# One replacement at a time: a minibinder against Peptidase M50

The target is Peptidase M50 from Tsukamurella, in a sequence that may be just one domain of the protein.

Target sequence: MSSVTQSTVVLRAPDVRIPAGLRDLETVTVDLDSVKAELKRKMPYPRRLIVAGPDELLAAVIARLLAAERLDVEVAFAPTENSRASAIYPPGDPLTGVPRSVPLIRDDRGFVLVGQARITGPDGGPLTGETFVDSEKLFTGQAKAIIVEPTGSGAGVRARLAKGMRRKWLSGRAAQTGGLELVVTRDGRTDPSVVTRSTFYRHTDDWLLIS

Starting binder sequence: MSEEIIEILEKMLVDISVMMIKVEQEYDKEKDKNKEARKIFKKIWDELDKMEEEVAEIEDEVKKMLKE

The two are predicted to dock like this:
């Protein structure tokens, strides 16, 4: 057993099967409601956390590390199925992989984004407003939806229109949307709030992905 | 019509997104080294993009039917 395995904890989503190579590690079952409390119980945090679950759990764990000022904790990602986050942030072997600094993407409401966000109007309808990526305008007027993703490296954020003749990505450090009634979905979860602004941006500090 | 259809469509959209991201990575590896390979990756990306749009439209239609 390496020193990494002795200071490594698996955070698993409910009903997620633990890969055979990880079954001897300390394992805590968490969901979006319990992750804050369970991570508090692990203070001082272990050197490495293995997130076995969906993109939204990964995002929640990173958000907790950010809030605790512990982005020095290594994060390994072990999704159970194809996921946008695992394509954007390719994971390595949870035990033998090495940490790599990668862009941390947050929004103006403090949520971390690891896969994809979608901005629409109410009830999944079109939005009226405008989006900029840094100083470049993506659109003004009406759009079906705006798609926002981390780039995984480099600039940090990219955005495009969901539909239309020009579905080209714009990349930058921030994607800013302003409008009348905006509904934001992040990593598959729709925010119940209707807002007039939505900004996704690269945070000043990176997080550590085991690659 | 059941919620299972929404789950199938969402899984399709995730799979298409993953394939598009991987094709983008292959496209970027070639840069100016192999212009014919980049053209092929672009064609693949364009087809995936069309599929994503079609699946998303179907999902919108299904969601409307379930909302009734």
């Amino acid at each position: 057993m390496s020193s990494v395995t002795q200071s490594t904890v698996v955070l698993r989503a409910p009903d997620v099967r633990i890969p055979a190579g990880l079954r001897d590690l300390e394992t805590v079952t968490v969901d979006l409601d319990s992750v804050k409390a369970e991570l508090k119980r692990k203070m001082p945090y272990p050197r490495r956390l293995i997130v076995a679950g969906p993109d939204e759990l990964l995002a929640a764990v990173i958000a907790r590390l950010l809030a605790a000022e512990r982005l020095d904790v290594e994060v390994a990602f072990a999704p159970t199925e194809n996921s946008r986050a695992s394509a954007i942030y390719p994971p390595g072997d949870p035990l033998t992989g090495v940490p790599r600094s990668v862009p941390l993407i947050r929004d103006d409401r403090g949520f971390v984004l690891v896969g994809q966000a979608r901005i629409t109007g109410p009830d999944g309808g079109p939005l009226t407003g405008e989006t900029f990526v840094d100083s470049e305008k993506l659109f003004t007027g009406q759009a079906k939806a705006i798609i926002v993703e981390p780039t995984g490296s480099g600039a940090g954020v990219r955005a495009r229109l969901a539909k239309g003749m020009r579905r080209k990505w714009l990349s930058g450090r921030a994607a800013q949307t302003g409008g009348l009634e905006l509904v934001v979905t992040r990593d598959g979860r729709t925010d119940p709030s209707v807002v007039t602004r939505s900004t996704f941006y690269r945070h000043t500090d990176d997080w550590l992905l085991i690659s | 019509m059941s919620e299972e259809i929404i789950e199938i469509l969402e899984k399709m959209l995730v799979d298409i997104s993953v394939m598009m991201i991987k094709v983008e990575q292959e496209y970027d590896k070639e840069k100016d080294k192999n212009k014919e390979a980049r053209k092929i990756f672009k064609k693949i990306w364009d087809e995936l993009d069309k599929m994503e749009e079609e699946v998303a439209e179907i999902e919108d239609e299904v969601k409307k039917m379930l909302k009734e």

Every complex described here is a computed model, and every verdict on binding is read from that model's interface, not from a measurement.

## L13F and E24A

On the binder's first helix, L13 only grazes the target's R84, while E24 forms a salt bridge with the target's R158. Is L13F together with E24A an upgrade on the parent sequence, which for now is the starting binder?

No, the prediction is a steep downgrade, and the parent sequence stays. The model finds no reliable placement for this variant, so F13 and A24 have no contacts worth reading. Alanine cannot carry the charge that answers R158, which may matter here, but L13F could share the blame.

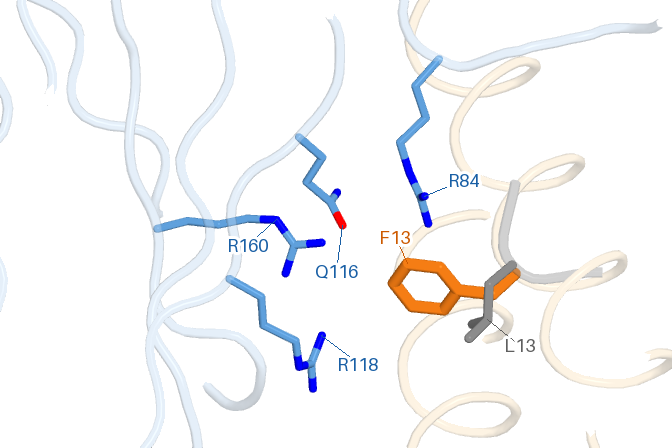
L13F in close-up, with the old side chain in gray, the new one in orange and the target's R84, Q116, R118 and R160 in blue. The close-ups each come from a single predicted structure, whose polar contacts are dashed; the description keeps to bonds found in a majority of the models.

## L13Y and E24N

The same two positions change again: L13, with its slight touch on R84, becomes tyrosine, and E24, the partner of R158, becomes asparagine. Would swapping the parent sequence for this variant improve the hit?

No, it is a large setback by prediction, and the parent sequence is kept. Once more the model cannot settle on a pose. Asparagine is polar but uncharged, so the loss of a negative charge facing R158 is again a plausible factor, though the trial cannot separate it from L13Y.

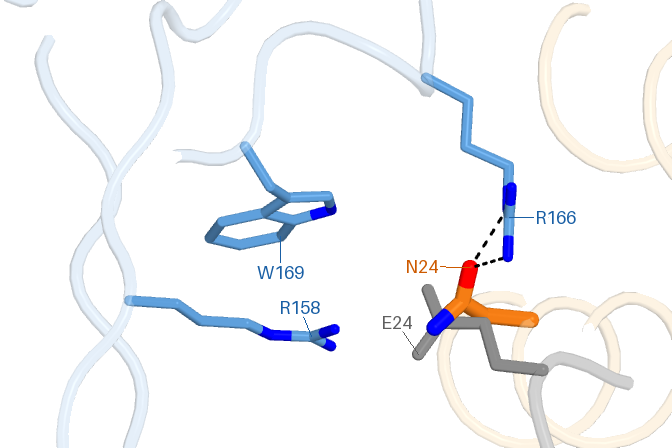
E24N in close-up, with the target's R158, R166 and W169.

## E24Q and E53S

E24 still pairs with R158. On the second helix, E53 lies against the target's K163. What is the expected binding outcome of E24Q with E53S?

Probably diminished binding, so the parent sequence stands. Q24 makes only slight contact with R158 and W169, and S53 does little more than brush A162 and K163. Both replacements remove a negative charge near a basic target residue, which probably weakens the attraction. How much each contributes is unknown.

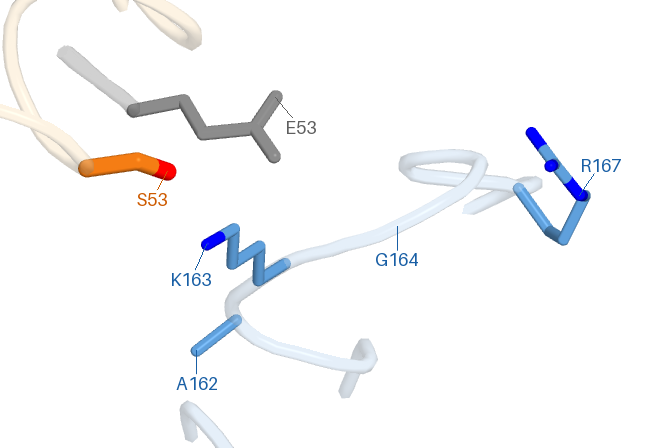
E53S in close-up, with the target's A162, K163, G164 and R167.

## E24W and D60Y

Here E24 gives up its salt bridge with R158, and D60, on the second helix, gives up one with the target's K144. Do two aromatic side chains in their place affect how the binder binds the target?

They don't appear to: predicted binding is about the same, and the parent sequence is retained. W24 stacks against W169, and Y60 rests on D123, G124 and G125. The whole pose shifts, with V18 and I21 now packing on R84 and W45 on R160, while V18 leaves A87 and E52 loses R167. The new aromatic packing may roughly offset the lost charge pairs.

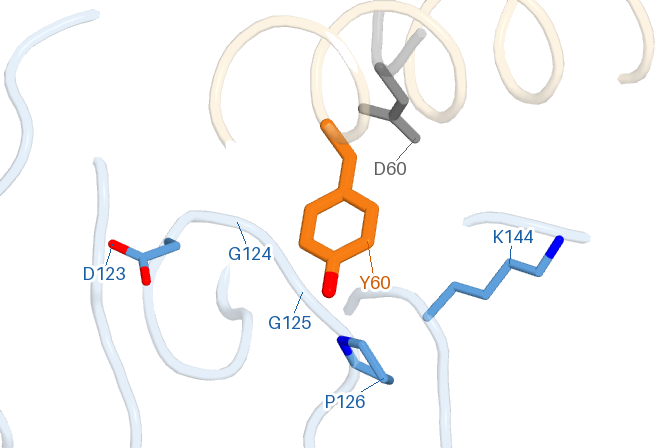
D60Y in close-up, with the target's D123, G124, G125, P126 and K144.

## K11Q

K11, near the start of the first helix, forms a salt bridge with the target's E81. Is K11Q an upgrade?

No, more of a sidegrade in the model, so the parent sequence does not change. Q11 touches E81 and N82 only lightly. Since the charge pair disappears at no visible cost, it probably contributes little to the predicted binding.

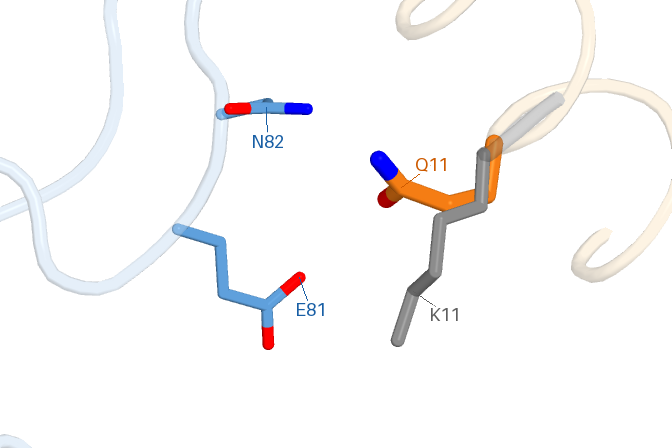
K11Q in close-up, with the target's E81 and N82.

## E52I and K67F

E52, on the second helix, forms salt bridges with the target's R160 and R167. K67, close to the binder's end, has no steady contact. Would the E52I and K67F variant improve on the parent sequence?

No, it's a lateral change by prediction, and the parent sequence remains. Neither I52 nor F67 holds a steady contact with the target. Elsewhere D49 gains a salt bridge with R160, while D60 loses its own with K144. D49 may be covering for the charge that E52 no longer supplies.

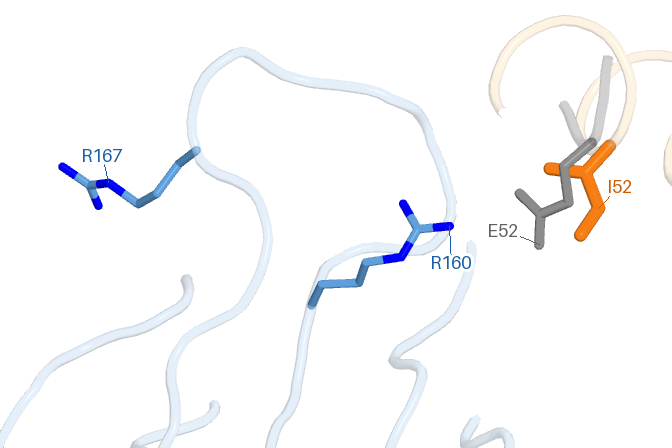
E52I in close-up, with the target's R160 and R167.

## E53D

E53 returns, this time alone, and its contact is still the packing against K163. What is the expected binding outcome of shortening it to aspartate?

Probably unchanged binding, and the parent sequence carries on. D53 makes only light contact with A162 and K163. The acid is shorter but keeps its negative charge in a basic neighborhood, which may be why little is lost.

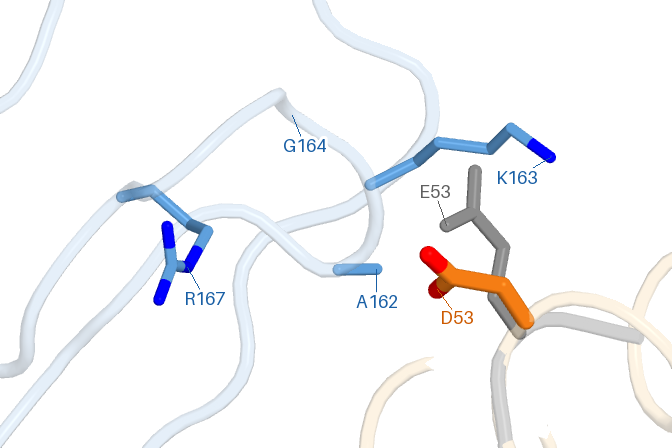
E53D in close-up, with the target's A162, K163, G164 and R167.

## M19L and E57D

M19, on the first helix, has no steady contact with the target. E57, on the second, forms a salt bridge with K163. Does changing both affect how the binder binds the target?

It seems to: predicted binding improves, and this variant becomes the parent sequence. L19 still has no steady contact, but D57 forms salt bridges with both K144 and K163. E53 also gains a hydrogen bond to the backbone of G164 and packs on R167. An acid placed between two lysines is a likely advantage, although M19L is not tested apart from it.

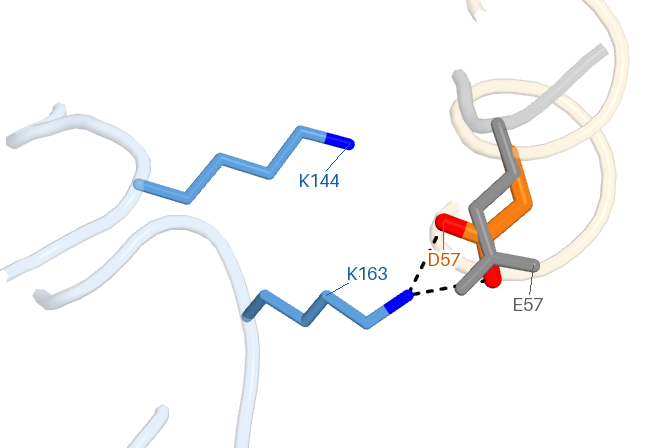
E57D in close-up, with the target's K144 and K163.

## D60N

D60 pairs with K144, a lysine that D57 now also reaches. Is D60N an upgrade?

Yes, a predicted upgrade, and N60 joins the parent sequence. Its side chain hydrogen-bonds to the backbone of D123. Around it, W45 packs on R160, and D49 trades its contacts with R167 for a salt bridge with R160 and a hydrogen bond to the backbone of K163. Q25 loses its hydrogen bond to the backbone of A87. A compact, uncharged amide probably suits this loop.

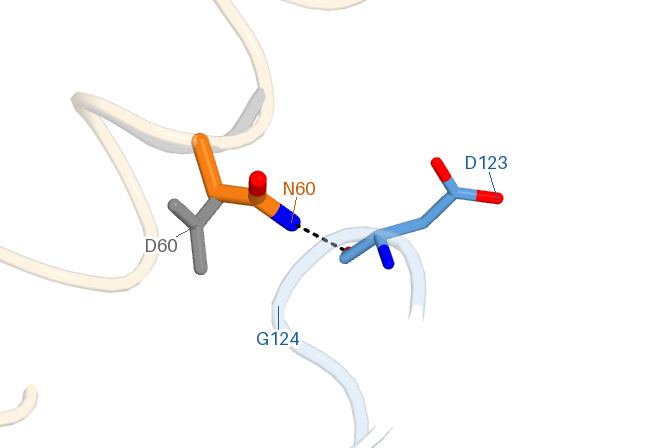
D60N in close-up, with the old binder laid onto the new pose and the target's D123 and G124 drawn.

## I21D and E24Q

I21 packs on the target's A87 and I88. E24 holds R158 by a salt bridge and also hydrogen-bonds to W169. Would the variant with I21D and E24Q improve on the parent sequence?

No, the model predicts a large setback, and the parent sequence is unchanged. No dependable pose emerges, so the new contacts cannot be read. Aspartate puts a charge where a greasy side chain met A87 and I88, a likely penalty, with E24Q as a possible second one.

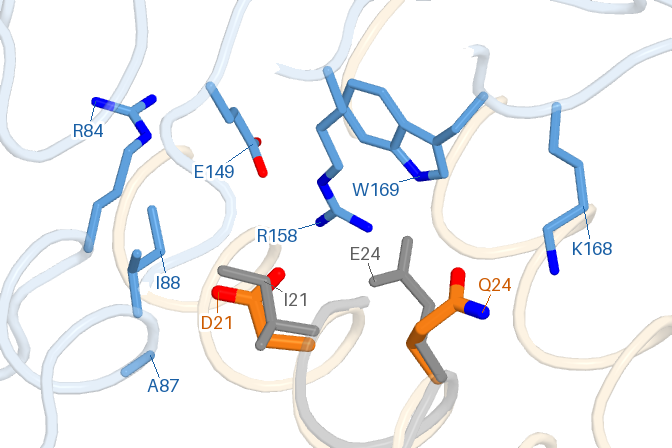
I21D and E24Q in close-up, with the variant laid onto the earlier design's pose and the target's R84, A87, I88, E149, R158, K168 and W169 drawn.

## V14E and S17K

V14 packs on the target's N82, S83 and R84. One turn along, S17 packs on R84 and hydrogen-bonds to R84 and Q116. What is the expected binding outcome when they become glutamate and lysine?

Probably much diminished binding, so the parent sequence holds. The model is left without a trustworthy arrangement. Lysine brings a positive charge to a spot beside R84, where repulsion is likely. The part played by V14E stays open.

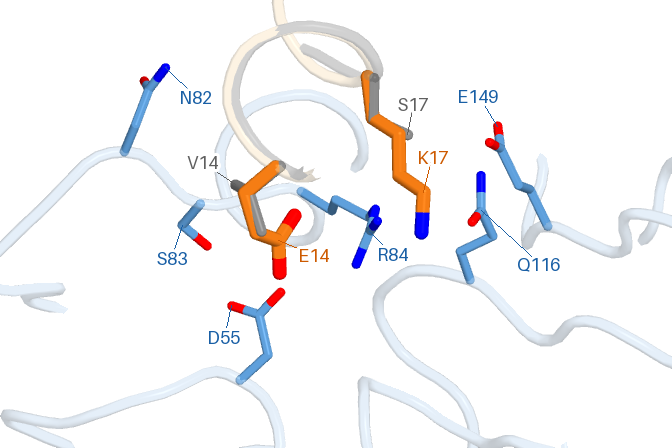
V14E and S17K in close-up, with the variant laid onto the earlier design's pose and the target's D55, N82, S83, R84, Q116 and E149 drawn.

## M20V and E52P

M20 has a marginal contact with R160, and E52 forms a salt bridge with the same arginine. Does replacing them with valine and proline affect how the binder binds the target?

It seems to: predicted binding weakens greatly, and the parent sequence stays. Neither new residue has a steady contact. Q25 regains the backbone of A87, but V14 loses its packing on R84, W45 its packing on R160, and D49 its hydrogen bond to the backbone of K163. Proline tends to disrupt a helix, which may account for much of this, though M20V changes too.

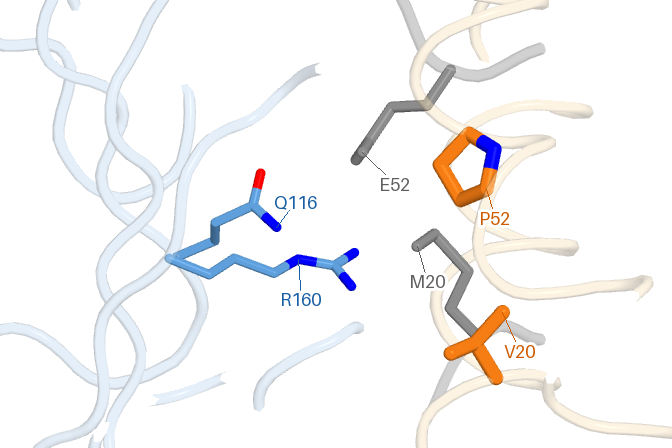
M20V and E52P in close-up, with the target's Q116 and R160.

## E52L and A56V

E52 is again the salt-bridge partner of R160, and A56, one turn further on, just touches the target's R118. Is E52L with A56V an upgrade?

Yes, an upgrade in the prediction, and both replacements enter the parent sequence. L52 touches R160 only lightly, while V56 packs on R118. D46 and D49 gain salt bridges with R167, and Q25 regains its hydrogen bond to the backbone of A87. D49 loses the backbone of K163, and E53 its packing on K144 and K163. The neighboring aspartates may make E52's charge dispensable, but the two replacements are not separated.

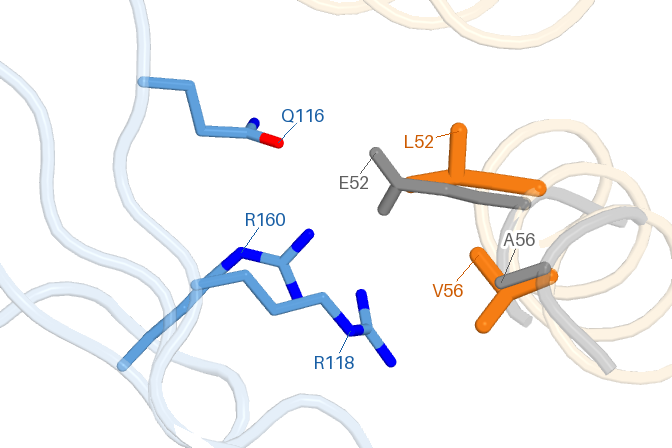
E52L and A56V in close-up, with the target's Q116, R118 and R160.

## D49A and E59A

D49 now forms salt bridges with both R160 and R167, whereas E59 has no steady contact. Would trimming both to alanine improve on the parent sequence?

No, a large setback is predicted, and the parent sequence is kept. The pose can no longer be modelled with confidence. Alanine offers nothing polar to the two arginines, a likely reason, though E59A is not ruled out.

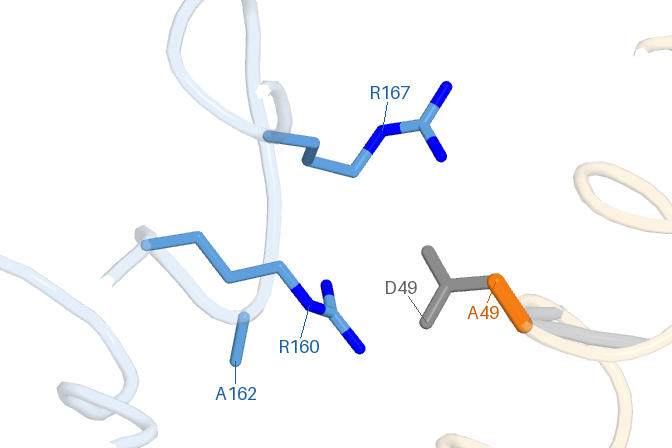
D49A in close-up, with the variant laid onto the earlier design's pose and the target's R160, A162 and R167 drawn.

## D46Y and E53Y

D46 forms a salt bridge with R167. E53 forms salt bridges with R118 and K144 and packs on A162. What is the expected binding outcome if both become tyrosine?

Probably far weaker binding, so the parent sequence remains. Y46 packs on R167, and Y53 on K144, A162 and K163, so contact itself is not lacking. Yet V18 loses S83, Q25 the backbone of A87, and V56 its packing on R118. Tyrosine's bulk and lack of negative charge probably both count against it here.

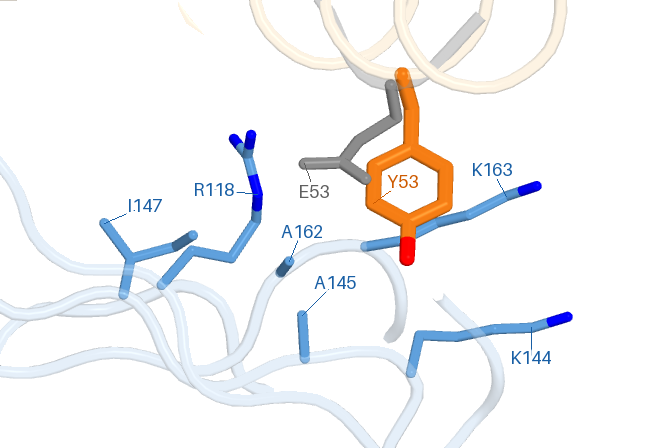
E53Y in close-up, with the target's R118, K144, A145, I147, A162 and K163.

## D49S and K67R

D49 still bridges R160 and R167, and K67 now has a salt bridge with the target's D123. Does the change to serine and arginine affect how the binder binds the target?

It doesn't appear to: the model puts binding at about the same level, and the parent sequence is retained. S49 hydrogen-bonds to R167, and R67 keeps the pairing with D123. W45 now packs on R167, E53 gains contacts with K144, and the binder's K42 no longer sits near the like-charged R167. Serine's remaining polarity may soften the loss of D49's charge.

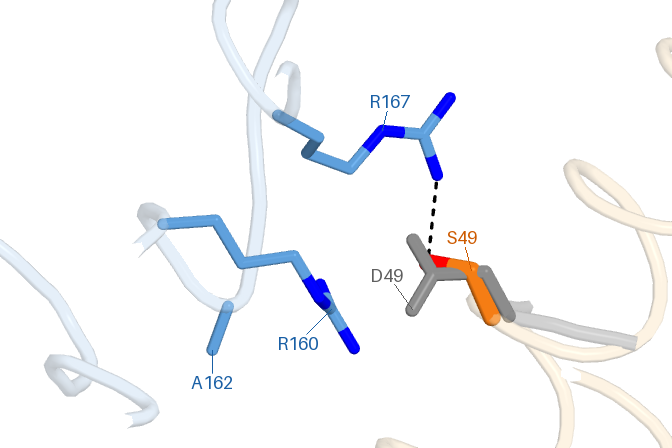
D49S in close-up, with the target's R160, A162 and R167.

## S17Q and L52E

S17 packs on R84 and hydrogen-bonds to it, and L52 lightly touches R160. Is S17Q, with glutamate restored at 52, an upgrade?

No, a severe downgrade is predicted, and the parent sequence stands. On paper the contacts look richer: Q17 hydrogen-bonds to R84 and Q116, E52 regains its salt bridge with R160, and E53 packs on K144. These contacts don't explain the result, and the trial doesn't show which replacement is responsible.

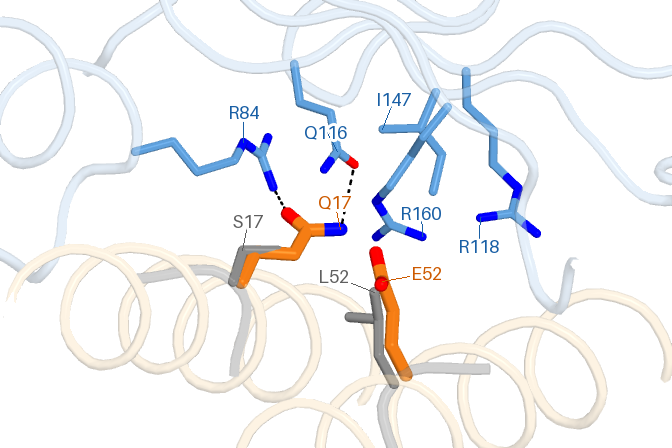
S17Q and L52E in close-up, with the target's R84, Q116, R118, I147 and R160.

## N60H

N60 now makes only slight contact with G124. Would histidine there improve on the parent sequence?

No, a setback by prediction, and the parent sequence is unchanged. H60 hydrogen-bonds to the backbone of D123 and G125 and packs on the loop from D123 to G125. E10 also gains a salt bridge with R118. But D46 and D49 both lose their salt bridges with R167, so the bulkier ring may win local contact at the expense of those charge pairs.

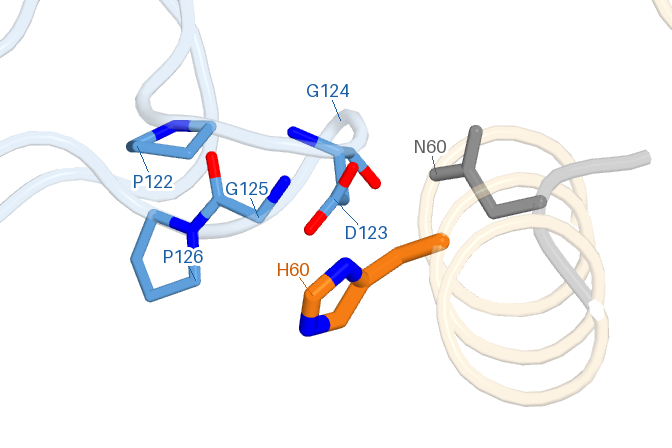
N60H in close-up, with the target's P122, D123, G124, G125 and P126.

## The best design

The best design is the parent sequence from the E52L and A56V trial. It differs from the start by M19L, E52L, A56V, E57D and D60N, and is predicted to bind far better.

Final binder sequence: MSEEIIEILEKMLVDISVLMIKVEQEYDKEKDKNKEARKIFKKIWDELDKMLEEVVDIENEVKKMLKE

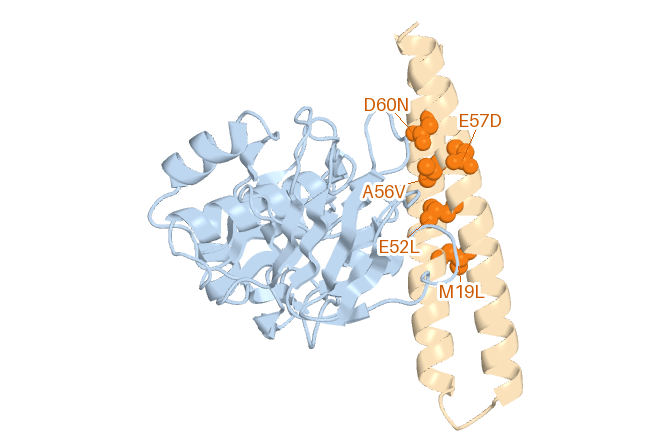
The whole final complex, with the target in pale blue, the binder in pale orange and the side chains that differ from the start as orange spheres.

## What this target wants from a binder

The predictions favor two kinds of surface. On the first helix, V14, V18 and I21 offer nonpolar packing to the stretch from N82 to I88. Charged replacements at 14 and 21 appear only in pairs that fare far worse. S17 is best left small and polar, since both pairs that alter it fall sharply. E24 is best kept acidic for R158; only tryptophan breaks even there, alongside D60Y and in a shifted pose.

The second helix faces many basic residues, and acids suit it. D46 and D49 answer R160 and R167, while E53 and D57 answer R118 and K144. At 49 serine holds level in its pair, but alanine's pair does not. At 53 aspartate holds level, while the pairs bringing serine or tyrosine lose ground.

More charge is not always better. Position 52 accepts isoleucine and, in the best design, leucine, but proline is a risk. Valine at 56 adds packing on R118, and a compact asparagine at 60 is favored over aspartate or histidine. The salt bridge from K11 looks optional. Above all, a new contact is no guarantee: several variants gain some and are still predicted to bind less well.